Biochemist: The target is the GIY-YIG domain of UvrABC system protein C from Salinispora tropica: ESPGVYRFRDGTGRVIYVGKARNLRNRLNSYFADPVNLHQRTRQMVFTAESVDWISVATEVEALQQEFTEIKQYDPRFNV

The starting antibody Fv, numbered sequentially along its heavy (HC) and light (LC) chains, is: VH: EVTLKESGPALVKPTQTLTLTCTFSGFSLGTSGLKAGWIRQPPGKALEWLANINSRDNKRYNPSLKNRLTISKDTSKNQVVLTMTNMDPVDTATYYCARIEGFFSDVWGQGTMVTVSS VL: DIQMTQSPSSLSASVGDRVTITCLASEDVLVGLAWYQQKPGKAPKLLIYAFSNLKSGVPSRFSGSGSGTDYTLTISSLQPEDFATYYCQQSQGYLYTFGGGTKVEIK

Structural biologist: All structures and binding outcomes here are computational predictions, not assay results.

Biochemist: I'm tempted to drop LC F to Y at position 51 from the panel. Would that mean missing a better binder?

Structural biologist: No, predicted binding falls sharply. LC F51, in CDR-L2, rests against the target's helical residues R25 and N29. Tyrosine adds only a hydroxyl, yet no reliable complex emerges, and the contacts don't explain why.

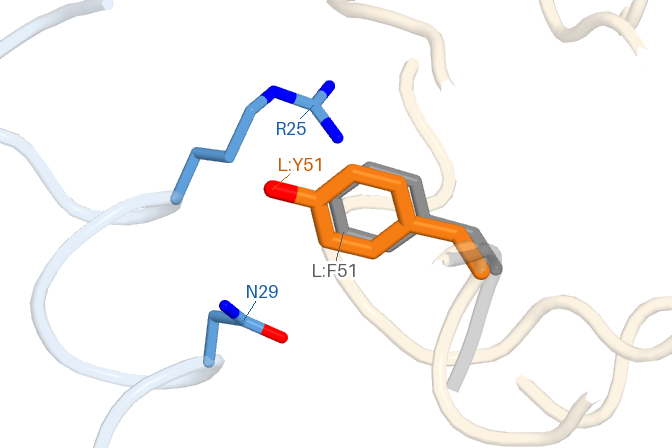
LC F to Y at position 51 beside target R25 and N29, with the old side chain gray, the new one orange and target residues blue. The close-ups each come from a single predicted structure, whose polar contacts are dashed; the text follows the consensus of the predictions, so the two can differ.

Biochemist: What's the likely effect of that same mutation plus HC S to W at position 55?

Structural biologist: Likely a slight gain in binding, and this becomes the parent sequence. HC S55 in CDR-H2 has no stable contact, whereas the larger tryptophan reaches target T48. LC Y51 lies against target R25 and N29, while HC K35 loses its salt bridge to target E50. Since tyrosine alone fares badly, the tryptophan probably supplies the benefit.

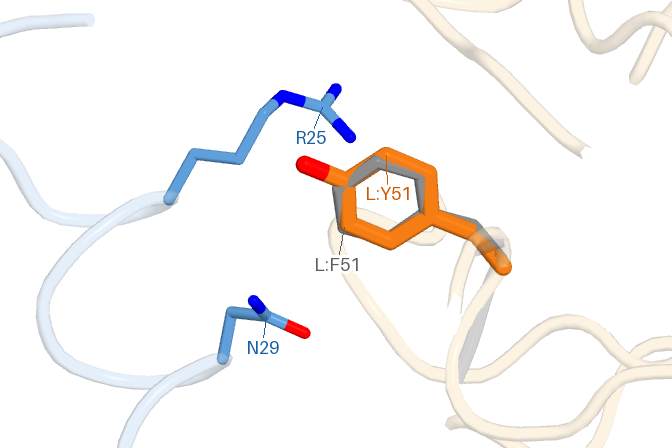
LC F to Y at position 51, with target R25 and N29.

Biochemist: Can you tell me how binding shifts, if at all, with LC V to R at position 31 and LC Q to I at position 92?

Structural biologist: It is predicted to shift far downward, with no dependable binding mode. LC V31 sits against target L28, N29 and F32, a largely nonpolar patch that may reject arginine. LC Q92 hydrogen-bonds to the backbone of target V52, which an isoleucine side chain cannot do. Either mutation could be responsible.

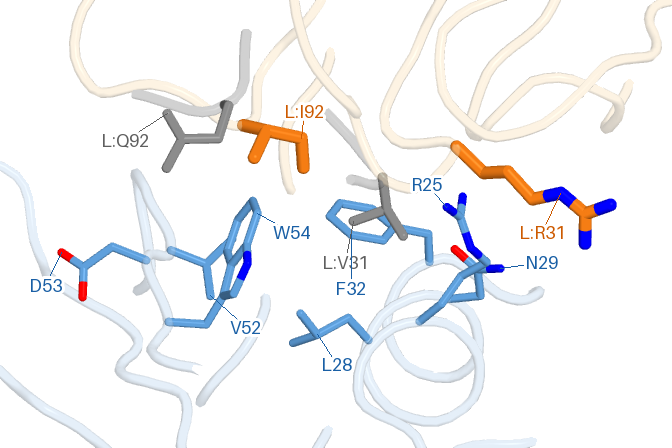
LC V to R at position 31 and Q to I at position 92, near target L28, F32, V52 and W54.

Biochemist: Would I miss a better binder by dropping HC K to Y at position 35 with HC N to K at position 54?

Structural biologist: No, expected binding declines steeply. HC K35 and HC N54 both touch target E50, the asparagine through a hydrogen bond. The pair of mutations may disrupt the fit around that carboxylate, but there is no trustworthy structure to show how.

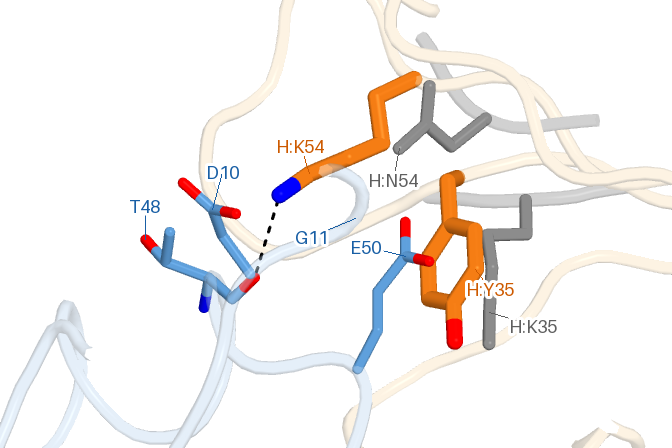
HC K to Y at position 35 and N to K at position 54, near target D10, G11, T48 and E50.

Biochemist: What's the likely effect of LC L to S at position 30 with LC Y to F at position 94?

Structural biologist: Likely a large loss in binding, with no well-defined complex. LC L30 in CDR-L1 nestles among target L24, R25, L28 and W54, a space that small, polar serine would fill poorly. At LC position 94, phenylalanine lacks the hydroxyl for hydrogen bonding to the target backbone at D10 and G13. This trial alone cannot separate the two.

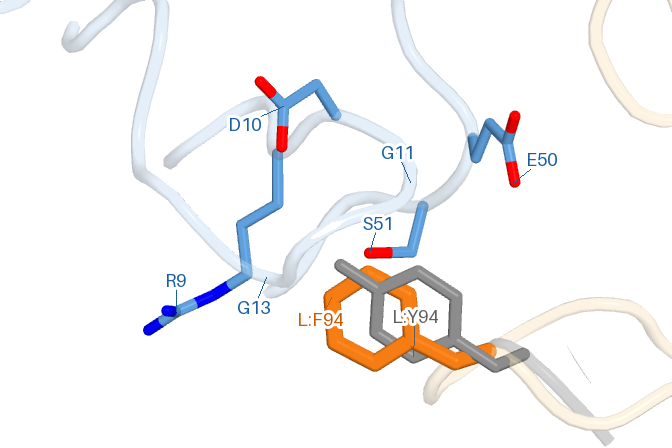
LC Y to F at position 94, with target D10, G13, E50 and S51.

Biochemist: How does binding shift with LC Y to F at position 94 alone?

Structural biologist: Predicted binding hardly shifts, so the parent sequence stays. The hydrogen bonds go, but the ring keeps target E50 and S51 and settles against R9, D10, G11 and G13. The hydroxyl seems dispensable, which points to losing LC L30 as the main problem in the previous trial.

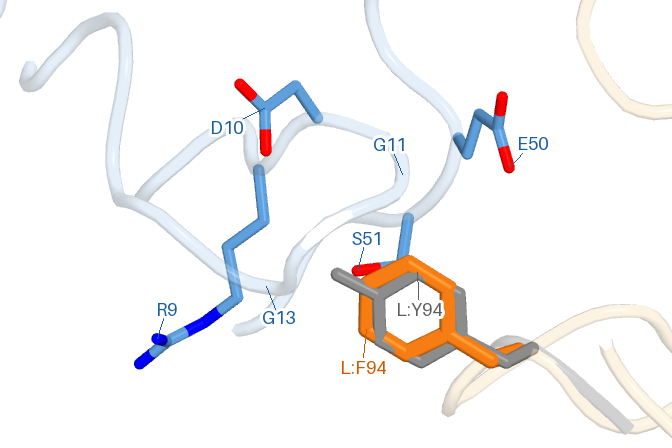
LC Y to F at position 94, with target R9, D10, G11 and G13.

Biochemist: I'm tempted to drop LC V to I at position 31 with LC G to Q at position 93. Would I miss anything?

Structural biologist: No, it is modelled to bind about the same, and neither mutation is kept. LC I31 retains target L28 and F32 and trades N29 for V52, apparently preserving the hydrophobic fit. LC position 93 only grazes target S51 with either residue.

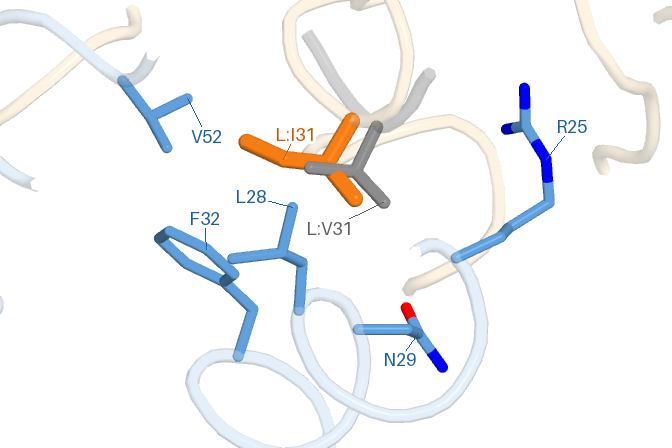
LC V to I at position 31, with target L28, N29, F32 and V52.

Biochemist: What should I expect from HC K to Y at position 35 with LC S to N at position 52?

Structural biologist: Likely a large loss in binding, with no convincing docked arrangement. HC K35 lies against target E50, while LC S52 only brushes target N29. Both trials containing HC Y35 fare badly, so I suspect the bulky ring, though it is never tested alone.

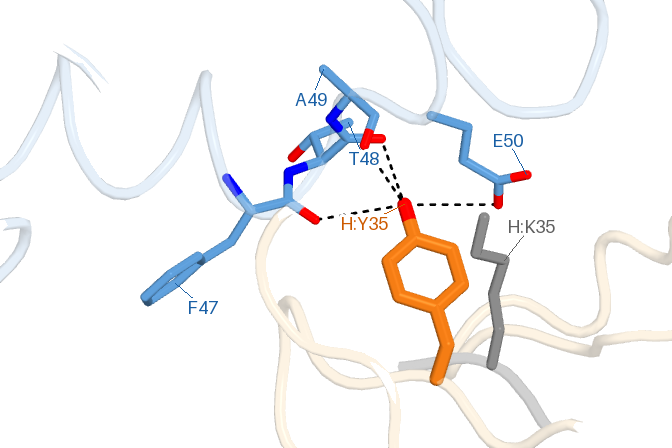
HC K to Y at position 35, with target F47, T48, A49 and E50.

Biochemist: Could you tell me how binding shifts with LC Q to W at position 92?

Structural biologist: It shifts downward in the prediction. This CDR-L3 tryptophan touches target L28, F32, V52 and W54, and a main-chain hydrogen bond links it to V52, but the glutamine's side-chain bond is gone. HC R60 and LC Y49 also lose hydrogen bonds to the target backbone, suggesting that the bulk unsettles the wider interface.

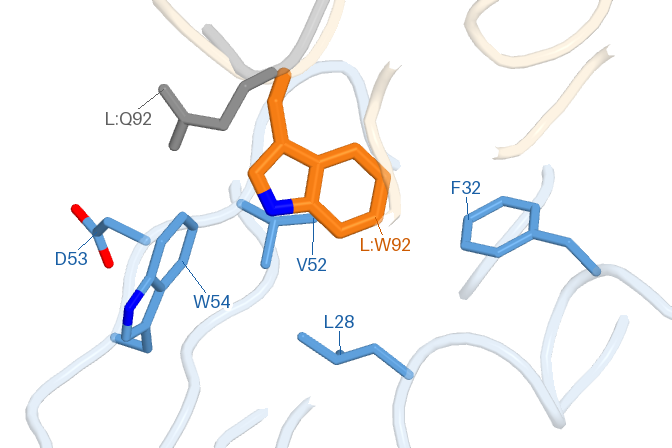
LC Q to W at position 92, with target L28, F32, V52 and W54.

Biochemist: Would dropping HC N to Q at position 58 with LC Q to Y at position 92 cost me a better binder?

Structural biologist: No, computed binding declines. HC Q58 keeps its contact with target G11, adds a hydrogen bond to that backbone and reaches T12. LC Y92, like tryptophan, exchanges the glutamine's side-chain bond for contact with target L28, F32 and V52. A large ring may again be the difficulty.

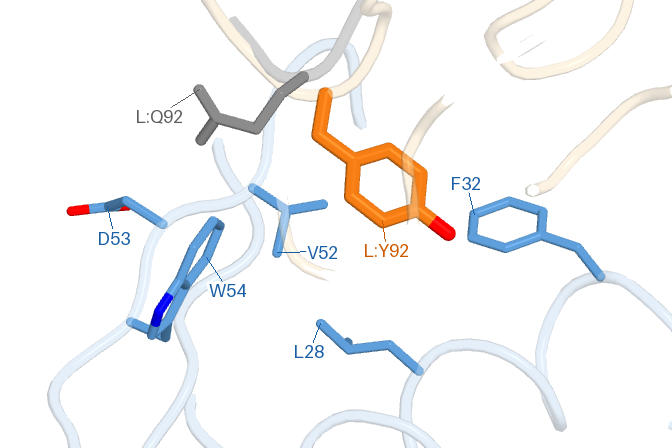
LC Q to Y at position 92, with target L28, F32, V52 and W54.

Biochemist: What's the likely effect of HC F to L at position 103 with LC Q to K at position 92?

Structural biologist: Likely a severe loss in binding, leaving no credible complex. HC F103 in CDR-H3 spans target F32, A49, E50 and S51. Leucine may cover that surface less well, and lysine would bring a charge beside target V52 and W54. I can't apportion the blame.

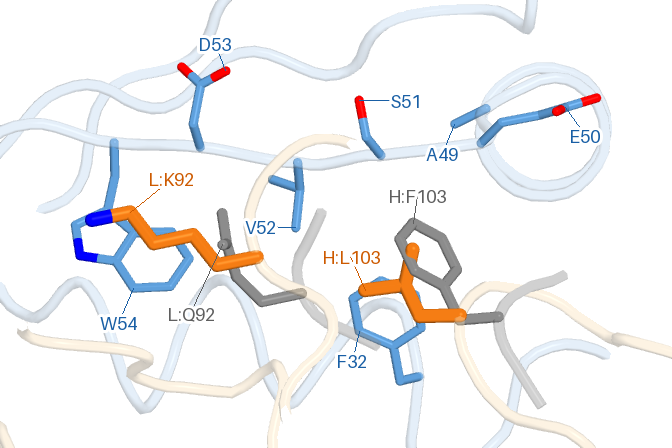
HC F to L at position 103 and LC Q to K at position 92, near target F32, E50, V52 and W54.

Biochemist: How does binding shift, if at all, with LC V to F at position 31?

Structural biologist: It is predicted to shift far downward, and the binder's placement becomes uncertain. Valine and isoleucine both fit against target L28 and F32, so hydrophobicity alone seems insufficient. The rigid ring is probably too large for the space.

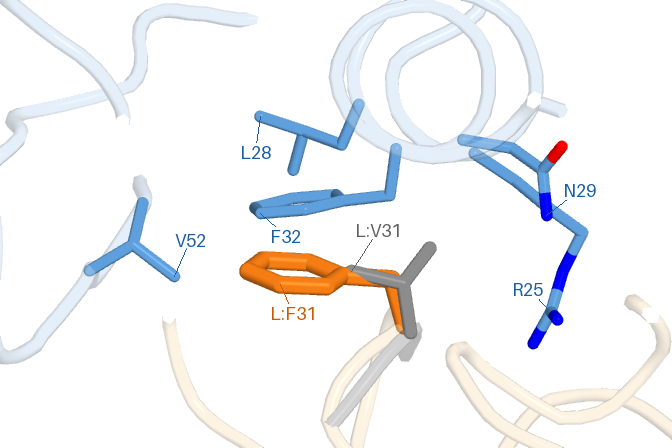
LC V to F at position 31, with target L28, N29 and F32.

Biochemist: I'm tempted to drop HC R to H at position 60 with LC V to I at position 29. Would I miss a better binder?

Structural biologist: Yes, keep it; predicted binding improves, and it becomes the parent sequence. HC H60 preserves the hydrogen bond to the backbone of target G11 and also presses against that residue. LC I29 skims target W54, as valine does, and now R25. Target R25 loses its salt bridge with LC D28 but meets LC G66 and LC S67. Either mutation might improve the seating.

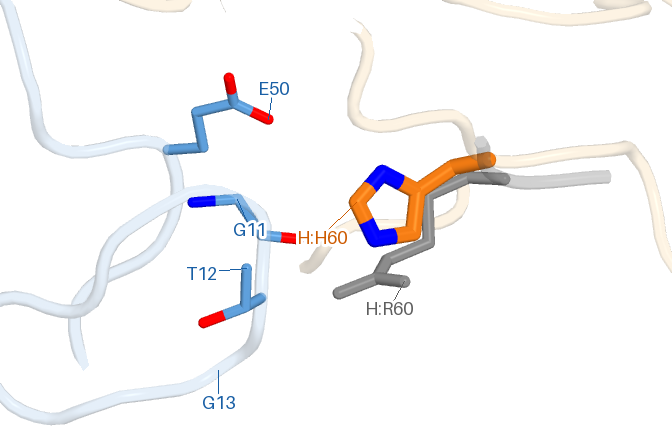
HC R to H at position 60, with target G11, T12, G13 and E50.

Biochemist: What's the likely effect of LC Q to M at position 92?

Structural biologist: Likely no real change in binding, so glutamine stays. Methionine lies against target V52 and W54, with a main-chain hydrogen bond to V52. A flexible, uncharged side chain of similar size seems able to substitute for the amide.

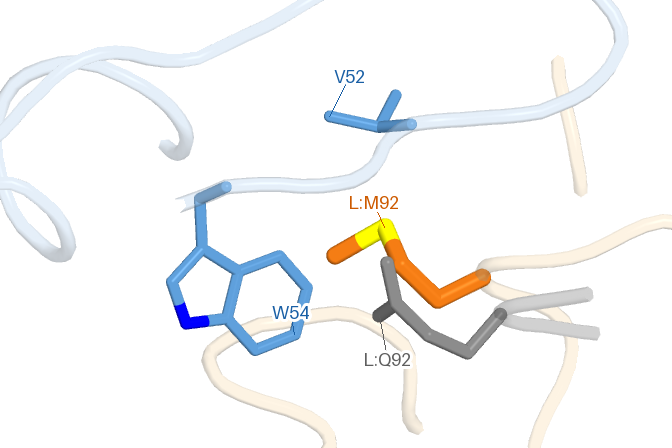
LC Q to M at position 92, with target V52 and W54.

Biochemist: Can you tell me how binding shifts with LC Y to F at position 51 and LC S to I at position 52?

Structural biologist: Modelled binding stays about level, and the parent sequence is unchanged. LC F51 still touches target R25 but loses the hydrogen bond to it and the contact with target N29. LC I52, like serine, scarcely reaches that asparagine. The hydroxyl appears to matter little here, leaving the first trial's sharp drop unexplained.

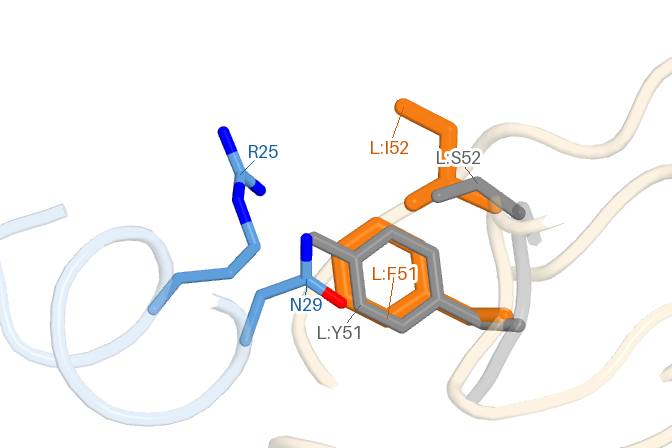
LC Y to F at position 51 and S to I at position 52, with target R25 and N29.

Biochemist: Would I miss a better binder by dropping LC G to F at position 32?

Structural biologist: Yes, it is expected to bind better, and it becomes the parent sequence. LC G32 in CDR-L1 makes no lasting contact, whereas the new ring meets target F32 and V52, probably filling vacant space over a hydrophobic patch. Nearby, LC V31 gains contact with target R25 and N29, and that arginine swaps hydrogen bonds with LC G66 and LC Y71 for bonding to the LC G68 backbone.

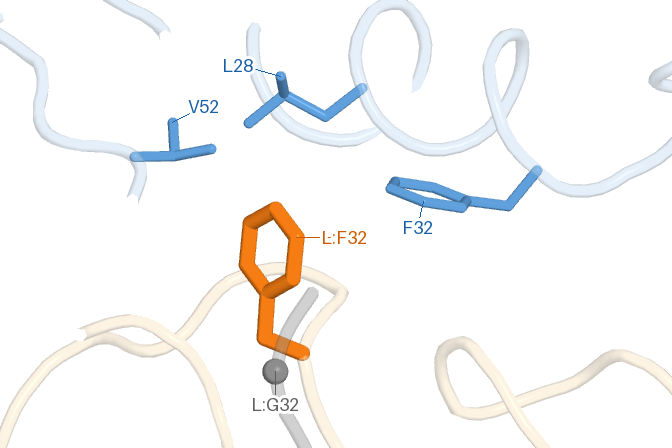
LC G to F at position 32, with target L28, F32 and V52.

Biochemist: Which design comes out best overall?

Structural biologist: The one carrying HC W55, HC H60, LC I29, LC F32 and LC Y51. It has a confidently modelled interface and is predicted to bind far better than the start: VH: EVTLKESGPALVKPTQTLTLTCTFSGFSLGTSGLKAGWIRQPPGKALEWLANINWRDNKHYNPSLKNRLTISKDTSKNQVVLTMTNMDPVDTATYYCARIEGFFSDVWGQGTMVTVSS VL: DIQMTQSPSSLSASVGDRVTITCLASEDILVFLAWYQQKPGKAPKLLIYAYSNLKSGVPSRFSGSGSGTDYTLTISSLQPEDFATYYCQQSQGYLYTFGGGTKVEIK

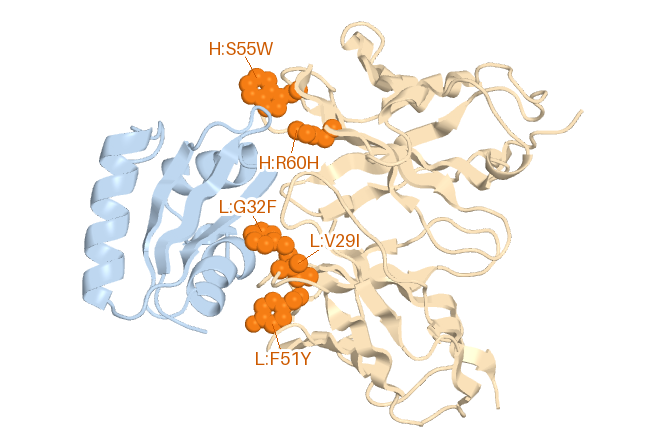
The whole final complex, with the target pale blue, the binder pale orange and side chains that differ from the start as orange spheres.

Biochemist: What does this target want from a binder?

Structural biologist: The predictions favor well-fitted hydrophobic cover over target L28, F32, V52 and W54. That means leucine at LC 30, valine or isoleucine at LC 31, phenylalanine at LC 32 and HC 103, and glutamine or methionine at LC 92. Around target E50 and G11, they favor keeping HC K35, HC N54 and an aromatic ring at LC 94. HC W55 and HC H60 also look useful, though each arrives with another mutation, and the tryptophan's contact does not persist in the final model.

They disfavor aromatic bulk at LC 31 and LC 92. With less certainty, because the mutations come in pairs, they also argue against positive charge at those positions, serine at LC 30 and tyrosine at HC 35. Large rings seem to help most where they replace a small residue that has no steady contact with the target.